The target was ribosomal RNA large subunit methyltransferase I from Bacteroidota, an enzyme that methylates ribosomal RNA; the chain shown may be one domain of it: MSRYADGRSVLNCFSYTGAFSVYAFGGGALSVDSVDSSGNAIEKCERNLLLNGFNSYPHSCIKADALKYLDDMNSEYDLIILDPPAFAKHTHQKSSAVRAYRHSNRQAIRKAKPGSFLFTFSCSQVIDNSLFSGIVHSAAIEAEREVKILQQMTQGPDHPVSIFHPEGQYLKGILLYVF
The binder was a nanobody, a single antibody domain that reaches its target through three loops, CDR1 to CDR3. The starting sequence was: QVQLQESGGGLVMTGGSLRLSCAVSGRIPDGSSVAWFRQAPGKEREFVSGMWWSDESTYSADSVKDRFTISRDKTKNTVYLQMNSLKPEDTAVYYCAALADNVTGKSTRPKHFAYWGQGTQVTVSS

Modelled complex:
Amino acid sequence: MSRYADGRSVLNCFSYTGAFSVYAFGGGALSVDSVDSSGNAIEKCERNLLLNGFNSYPHSCIKADALKYLDDMNSEYDLIILDPPAFAKHTHQKSSAVRAYRHSNRQAIRKAKPGSFLFTFSCSQVIDNSLFSGIVHSAAIEAEREVKILQQMTQGPDHPVSIFHPEGQYLKGILLYVF
Amino acid sequence: QVQLQESGGGLVMTGGSLRLSCAVSGRIPDGSSVAWFRQAPGKEREFVSGMWWSDESTYSADSVKDRFTISRDKTKNTVYLQMNSLKPEDTAVYYCAALADNVTGKSTRPKHFAYWGQGTQVTVSS
Repeated sequence: MSRYADGRSVLNCFSYTGAFSVYAFGGGALSVDSVDSSGNAIEKCERNLLLNGFNSYPHSCIKADALKYLDDMNSEYDLIILDPPAFAKHTHQKSSAVRAYRHSNRQAIRKAKPGSFLFTFSCSQVIDNSLFSGIVHSAAIEAEREVKILQQMTQGPDHPVSIFHPEGQYLKGILLYVF
Repeated sequence: QVQLQESGGGLVMTGGSLRLSCAVSGRIPDGSSVAWFRQAPGKEREFVSGMWWSDESTYSADSVKDRFTISRDKTKNTVYLQMNSLKPEDTAVYYCAALADNVTGKSTRPKHFAYWGQGTQVTVSS
């Protein structure tokens, strides 16, 4: 999991307080950029990098809308992490959530460097594994990029996804390789 | 709000030294960085050396880390780039820049910088 960061330029979208950014540096990332709309979260992200001694490496902590950041970025990263908040908690929000997941994944896939990894997650209760896989597949088609699913991950006490979400939440996750 | 003005560029021979200055008008927040970038003809801007404003710790591109030193004079509100052992490949327009207001850290990416000087030409002849 963190081994995928070795020697890579990492984008942590929806970074919150930067747990994945710390893990990416721990895995040997050359640089990590962290994006979150919460100023408080971004301040804590910078502090967490400092506490772990990673503030000495190239990094940025960016207060911004992560979807807009994805829209505006260039092809600069070869590891991208998408861990958005639940876009839907209730059934009536399901269609808008599907569009939001598809959009964010499309942009990440479209703008990933050839040979990139993408870790993409959903914590929305109304989006099951089959639907999330379909959304990611549709996003890859729209991005006009060849991708390979390397792993499908589900949260559990002894499951690999728990490394990225140590708080024990049950999540859907997909690891992609983007050609 | 922040304004940056470079000076000190010129023509110098290979092996020579040059000191660039960047006059800073306005306040740089502690979590921000000020950095030098350069752009050679036909190439994109590339990171040279930067300083994190709060503790003055520095970071530099591998290609210059043992030849170039970034420093600061707080009383003059000026950032310097001391360039030693200059090579023809150091020929470029050099820019002083500061991070955008919504960014903190030690970034090396031009897109994270919002405040730019006009640039100063450095030419290294053989």

Residues in both chains are numbered sequentially along the sequences shown. The site on the target centred on an exposed strand, His59 to Lys63, which ran alongside the nanobody's long CDR3. Around it lay a helix carrying Glu43, Glu46 and Arg47, a loop from Asn55 to Pro58, and a patch with Asp33, Tyr69 and Glu76. Acidic side chains were therefore plentiful, with a few greasy or aromatic surfaces between them.

In the starting design, the backbones of the binder's Asn102, Thr104, Lys106 and Ser107 hydrogen-bonded to the backbone of the target strand. The binder's Arg109 formed salt bridges with the target's Asp33 and Glu76, its Lys111 paired with Glu76 and Tyr69, and its Trp52, in CDR2, rested against Asn55. The structures and the effects on binding all came from a structure prediction model's scoring of the interface; nothing was measured. Each mutant was compared with the incumbent, the best design up to that point, and the starting design was the first incumbent.

Judged against the incumbent, Asn102 to Gln together with Lys106 to Arg was predicted to confer no real change in binding to the target, so the incumbent stayed. Both residues sit in CDR3. Asn102 had used its backbone and its side chain to hydrogen-bond to the target's Lys63; Gln102 kept only the backbone bond. Arg106 kept the backbone bond to the target's His59 and added a side-chain bond to the backbone of Asn55. A loss at one position may have offset a gain at the other, but the pair cannot settle that.

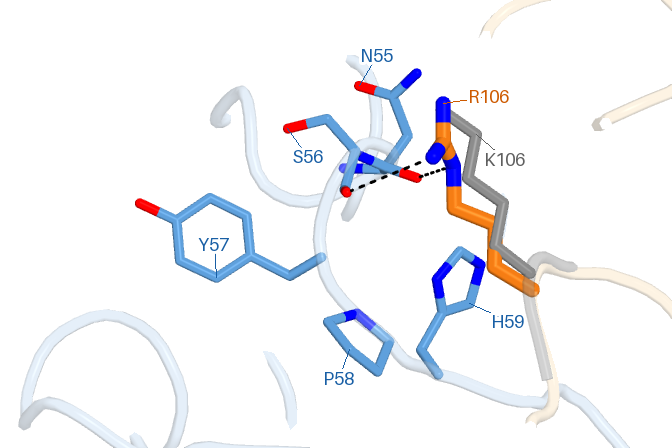
Lys106 to Arg, with the old side chain in gray, the new one in orange and the target's residues, including Asn55, Ser56 and His59, in blue. Throughout, dashed lines are the polar contacts of just the one model drawn; some don't hold up in repeat predictions, and the text doesn't count them.

The next mutant carried Arg109 to Trp and Lys111 to Tyr, and it was predicted to underperform the incumbent by a wide margin; it was not carried forward. Arg109 had bridged the target's Asp33 and Glu76 and hydrogen-bonded to Ser9. Trp109 touched only Glu76, and Tyr111 was left with faint contact where Lys111 had made a salt bridge. The likely reason is charge: two positive side chains facing acidic residues were replaced by uncharged ones. The two mutations came together, so the blame cannot be divided here.

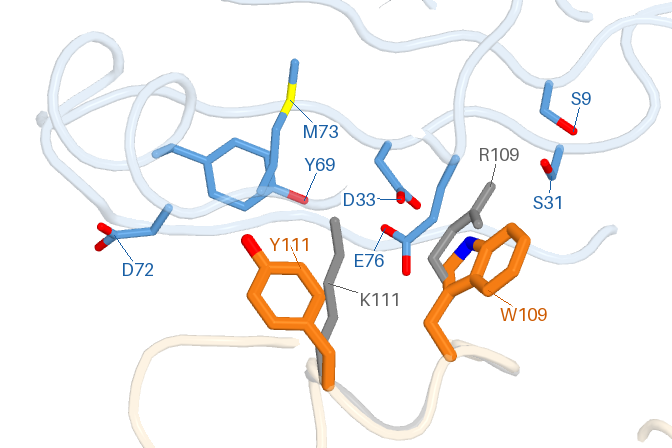
Arg109 to Trp and Lys111 to Tyr, near the target's Asp33, Tyr69 and Glu76.

The outcome of Thr104 to Ile with Gly105 to Lys was a large predicted loss of binding to the target, and the incumbent stood. Thr104, in mid-CDR3, had hydrogen-bonded to the target's Glu46 through its side chain and to Cys61 through its backbone. Its neighbour Gly105 lay close to Glu46 and His59 with little real contact. The model did not settle on a reliable placement for the mutant, so its contacts cannot be read. Ile cannot form the hydrogen bond that Thr made, which may have contributed, but Lys105 could equally be responsible.

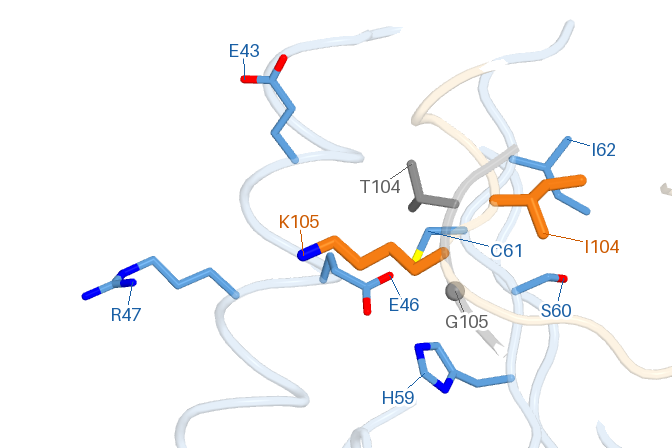
Thr104 to Ile and Gly105 to Lys, with the mutant laid onto the earlier design's pose, near the target's Glu46, His59 and Cys61.

Seemingly, the affinity of the mutant with Asn102 to Ser and Gly105 to Ser was much lower than the incumbent's, again as a prediction, and the mutant was dropped. Asn102 had gripped the target's Lys63 through both backbone and side chain. Ser is shorter and may not have reached as far, but once more the model gave no dependable placement to check this against. Nor could this mutant show which of the two serines did the harm.

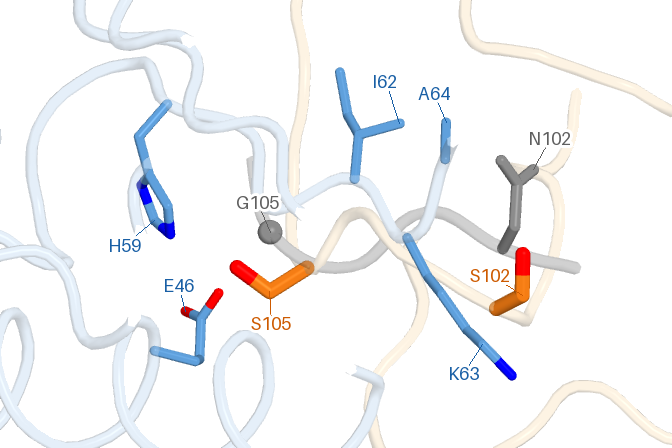
Asn102 to Ser and Gly105 to Ser, with the mutant laid onto the earlier design's pose, near the target's Glu46, His59 and Lys63.

Against the incumbent, the Val103 to Ile mutant was predicted to lose on affinity, by a clear but not extreme margin, and the incumbent was kept. Val103, in CDR3, had lain against the target's Ile62, and Ile103 did the same. The binder as a whole had shifted, however. Its Asn102 lost every contact with the target's Lys63, while the backbone of its Thr104 now bonded to Lys63. The extra bulk of Ile may have forced that shift, even though the greasy contact itself survived.

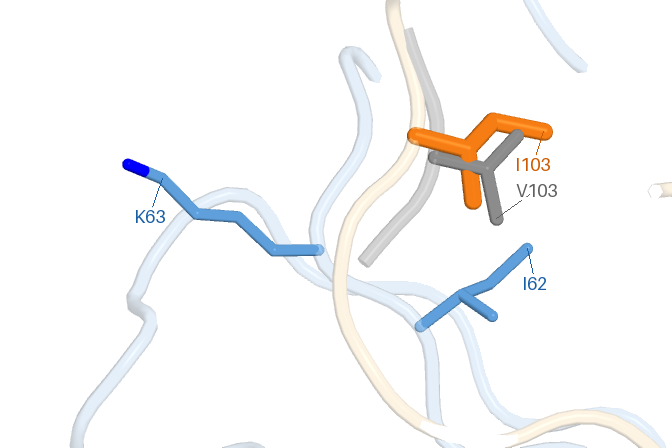
Val103 to Ile, with the old binder laid onto the new pose, beside the target's Ile62 and Lys63.

Val103 to His was judged next, and it was predicted to confer much weaker binding than the incumbent, which remained in place. His103 still touched the target's Ile62, so the listed contacts do not explain the size of the drop. A plausible reading is that His is both larger and more polar than Val, and so a poorer partner for a greasy Ile.

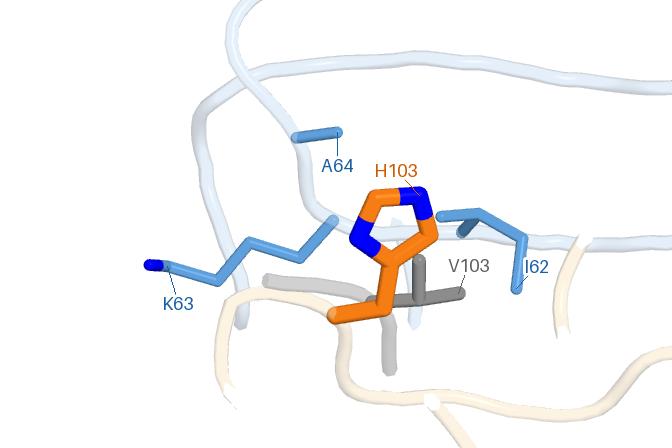
Val103 to His, with the old binder laid onto the new pose, beside the target's Ile62, Lys63 and Ala64.

Next came the mutant carrying Lys106 to Leu, which was predicted to outperform the incumbent and became the new one. Leu106 kept the backbone bond to the target's His59, and its side chain now lay against Ser56. In CDR2, the binder's Asp55 gained a hydrogen bond to the target's Asn55, Ser57 met Ser56, and Tyr59 met Pro58. Arg109 lost its bond to Ser9. The uncharged Leu seems to have suited this stretch of the target, where no acidic partner had been holding the Lys.

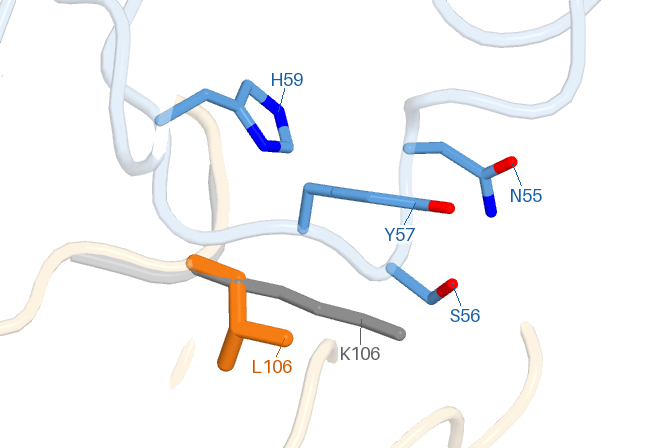
Lys106 to Leu, near the target's Asn55, Ser56 and His59.

The outcome of Leu106 to Gly was a predicted loss of binding to the target, plain in size, and Leu106 was retained. Gly106 kept the backbone bond to the target's His59 but had no side chain to set against Ser56. The binder's Trp52 also moved, leaving the target's Glu46 and Leu50 for Ser56 and His59. Since the backbone bond was unchanged, the missing side chain is the likeliest reason for the loss.

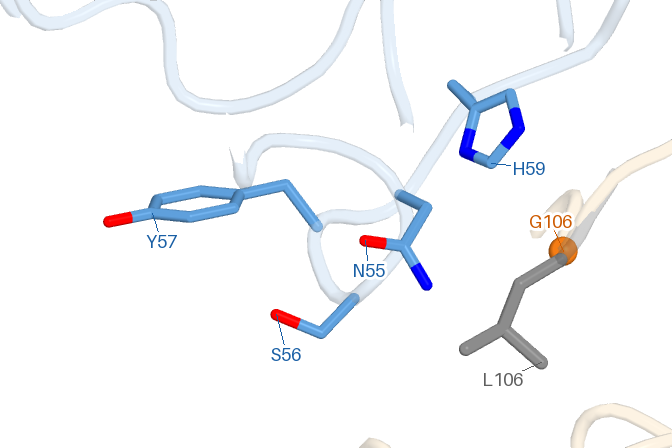
Leu106 to Gly, near the target's Ser56 and His59.

Seemingly, the Gly105 to Asp mutant had a far lower affinity than the incumbent, by the model's prediction, and it was set aside. Gly105 had made only slight contact with the target's Glu46 and His59. No trustworthy placement came out for Asp105. Its negative charge would sit poorly near Glu46, but a side chain of any kind may simply have been too much here.

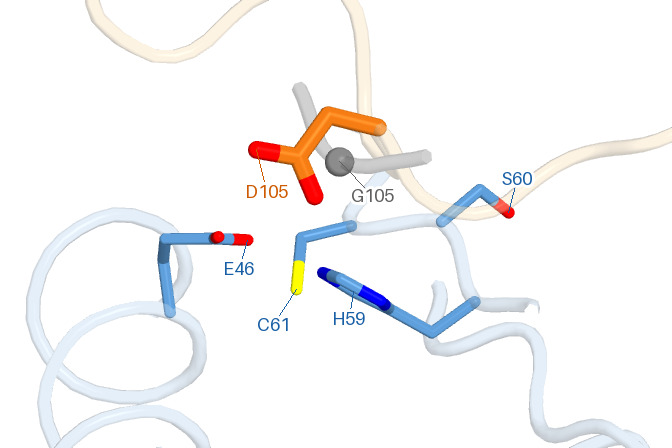
Gly105 to Asp, with the mutant laid onto the earlier design's pose, near the target's Glu46, His59 and Cys61.

Against the incumbent, the Gly105 to Ala mutant was predicted to lose on affinity, and heavily, so Gly105 stayed. Ala adds a single methyl group and no charge, yet the model again found no reliable placement. That points to size, not charge, as the common problem at this position.

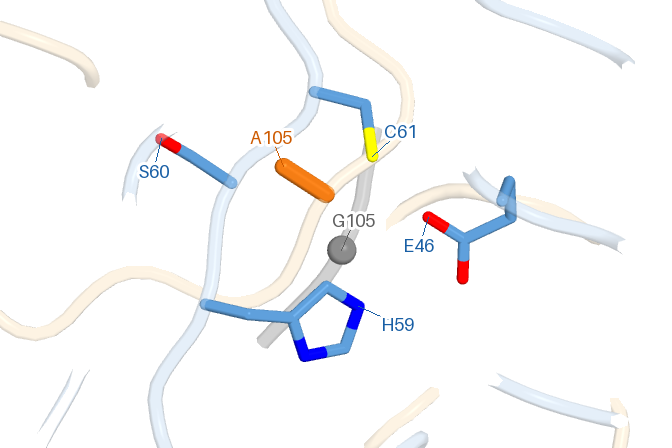
Gly105 to Ala, with the mutant laid onto the earlier design's pose, near the target's Glu46, His59 and Cys61.

Judged against the incumbent, Gly31 to Arg was predicted to confer no real change in binding to the target, and it was not adopted. Gly31, in CDR1, had no steady contact with the target. Arg31 came only lightly up to Glu43, while the binder's Ser57 lost its contact with the target's Ser56. The opposite charges looked promising, but so loose an approach probably earned little.

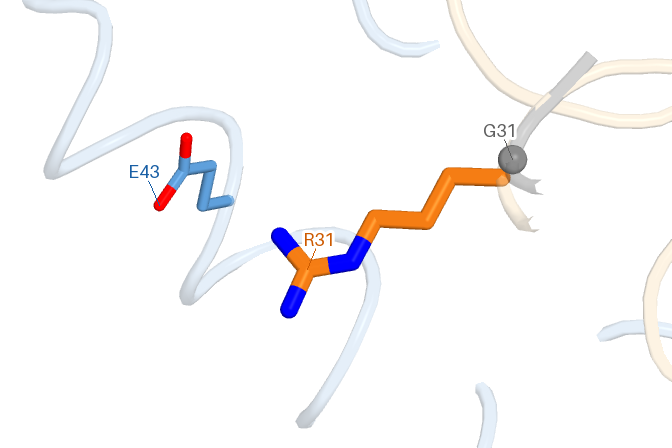
Gly31 to Arg, near the target's Glu43.

The mutant with Trp52 to Tyr was predicted to outperform the incumbent and took its place. Trp52, in CDR2, had lain against the target's Glu46, Leu50 and Asn55. Tyr52 gave up Leu50, kept the other two and added a hydrogen bond to Glu46. Arg109 also regained its bond to Ser9. Tyr keeps an aromatic ring while offering a hydroxyl, which probably suited the polar, acidic surroundings better.

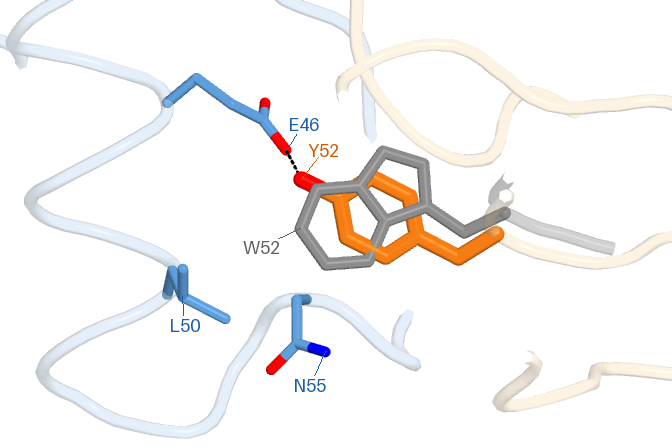
Trp52 to Tyr, near the target's Glu46, Leu50 and Asn55.

The outcome of Gly31 to Arg combined with Lys111 to Arg was a predicted gain in binding to the target, and the pair was carried forward. Arg31 now hydrogen-bonded to the backbone of the target's Glu43 and lay along Glu46 and Arg47, although its charge sat close to the like charge of Arg47. Arg111 kept the bond to Tyr69 but exchanged the salt bridge with Glu76 for contact with Met73, while the binder's Arg109 came up against Glu76. Gly31 to Arg had been neutral alone, but in an earlier design with Trp52, and Lys111 to Arg was not tried alone, so the credit stays with the pair.

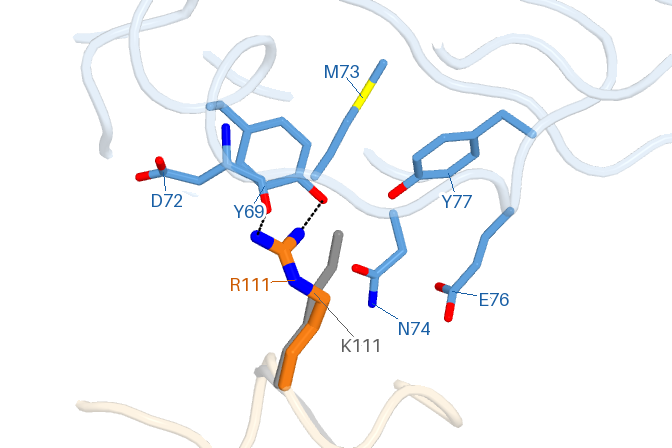
Lys111 to Arg, near the target's Tyr69, Met73 and Glu76.

Seemingly, the affinity of the Gly105 to Lys mutant was far below the incumbent's, in the model's estimate, and the incumbent held. This time the contacts could be read, and they looked generous: Lys105 touched the target's Glu46 and His59 and hydrogen-bonded to Asn55, while the binder's Arg31 formed salt bridges with Glu43 and Glu46. These contacts do not explain the loss. The likeliest cause is still the cost of fitting a side chain where Gly had been.

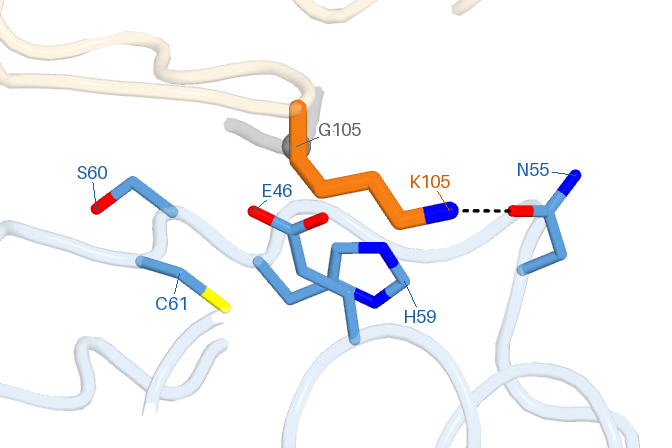
Gly105 to Lys, near the target's Glu46, Asn55 and His59.

Against the incumbent, the Arg111 to Glu mutant was predicted to tie on affinity, so Arg111 stayed. Glu111 lost the bond to the target's Tyr69 and the contact with Met73, and made no steady contact of its own. Elsewhere, the binder's Tyr52 reached His59. The contacts of Arg111 therefore seem to have contributed little.

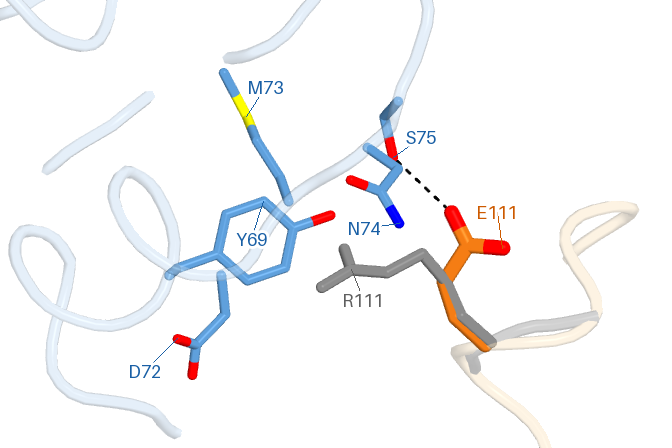
Arg111 to Glu, near the target's Tyr69 and Met73.

Judged against the incumbent, Gly105 to Ser was predicted to confer greatly diminished binding to the target, and it was rejected. Ser105 hydrogen-bonded to the target's His59, and Arg31 formed salt bridges with Glu43 and Glu46, but Tyr52 lost its contact with Glu46. As with Lys105, new contacts did not rescue the mutant, and even a small side chain seems to have been too large.

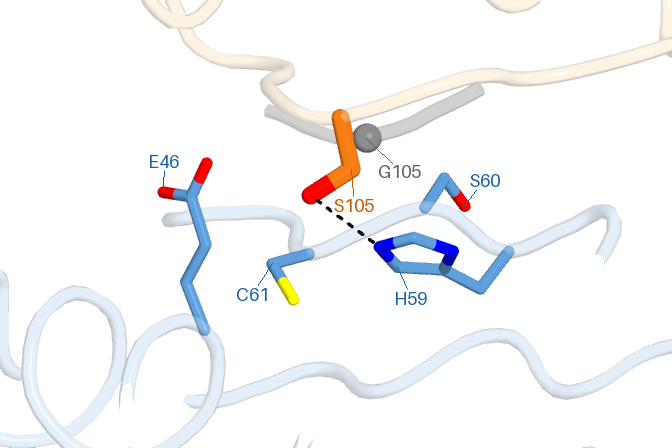
Gly105 to Ser, near the target's Glu46, His59 and Cys61.

The best design overall was therefore the mutant that brought in Arg31 and Arg111, on top of Leu106 and Tyr52. It was predicted to bind far better than the starting design, and its sequence was: QVQLQESGGGLVMTGGSLRLSCAVSGRIPDRSSVAWFRQAPGKEREFVSGMYWSDESTYSADSVKDRFTISRDKTKNTVYLQMNSLKPEDTAVYYCAALADNVTGLSTRPRHFAYWGQGTQVTVSS

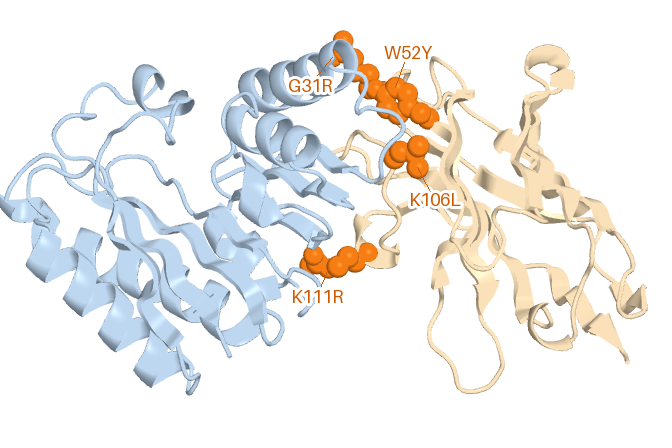
The whole final complex, with the target in pale blue, the binder in pale orange, and the side chains that differ from the start as orange spheres.

Taken together, the predictions favored a binder whose CDR3 ran along the target's strand from His59 to Lys63, with its backbone bonds intact. Position 105 had to be Gly: Ala, Ser, Asp and Lys were each heavily penalized on their own. Position 103 favored the compact, greasy Val against Ile62, as both larger replacements did worse. Position 106 favored Leu, with Lys and Gly both ranking lower, and position 52 favored Tyr over Trp beside Glu46.

Other lessons carry more doubt. Arg109, facing Asp33 and Glu76, looked worth keeping, but its replacement was tried only alongside a change at 111. Position 111 itself tolerated even a reversal of charge in the last incumbent. Arg31 suited the acidic helix around Glu43 and Glu46, though its gain appeared only in company with Arg111. Asn102 and Thr104 made sensible polar contacts, yet neither was tested alone. Above all, the predictions advised against adding bulk at 105 or 103, and against judging a mutant by its count of new contacts.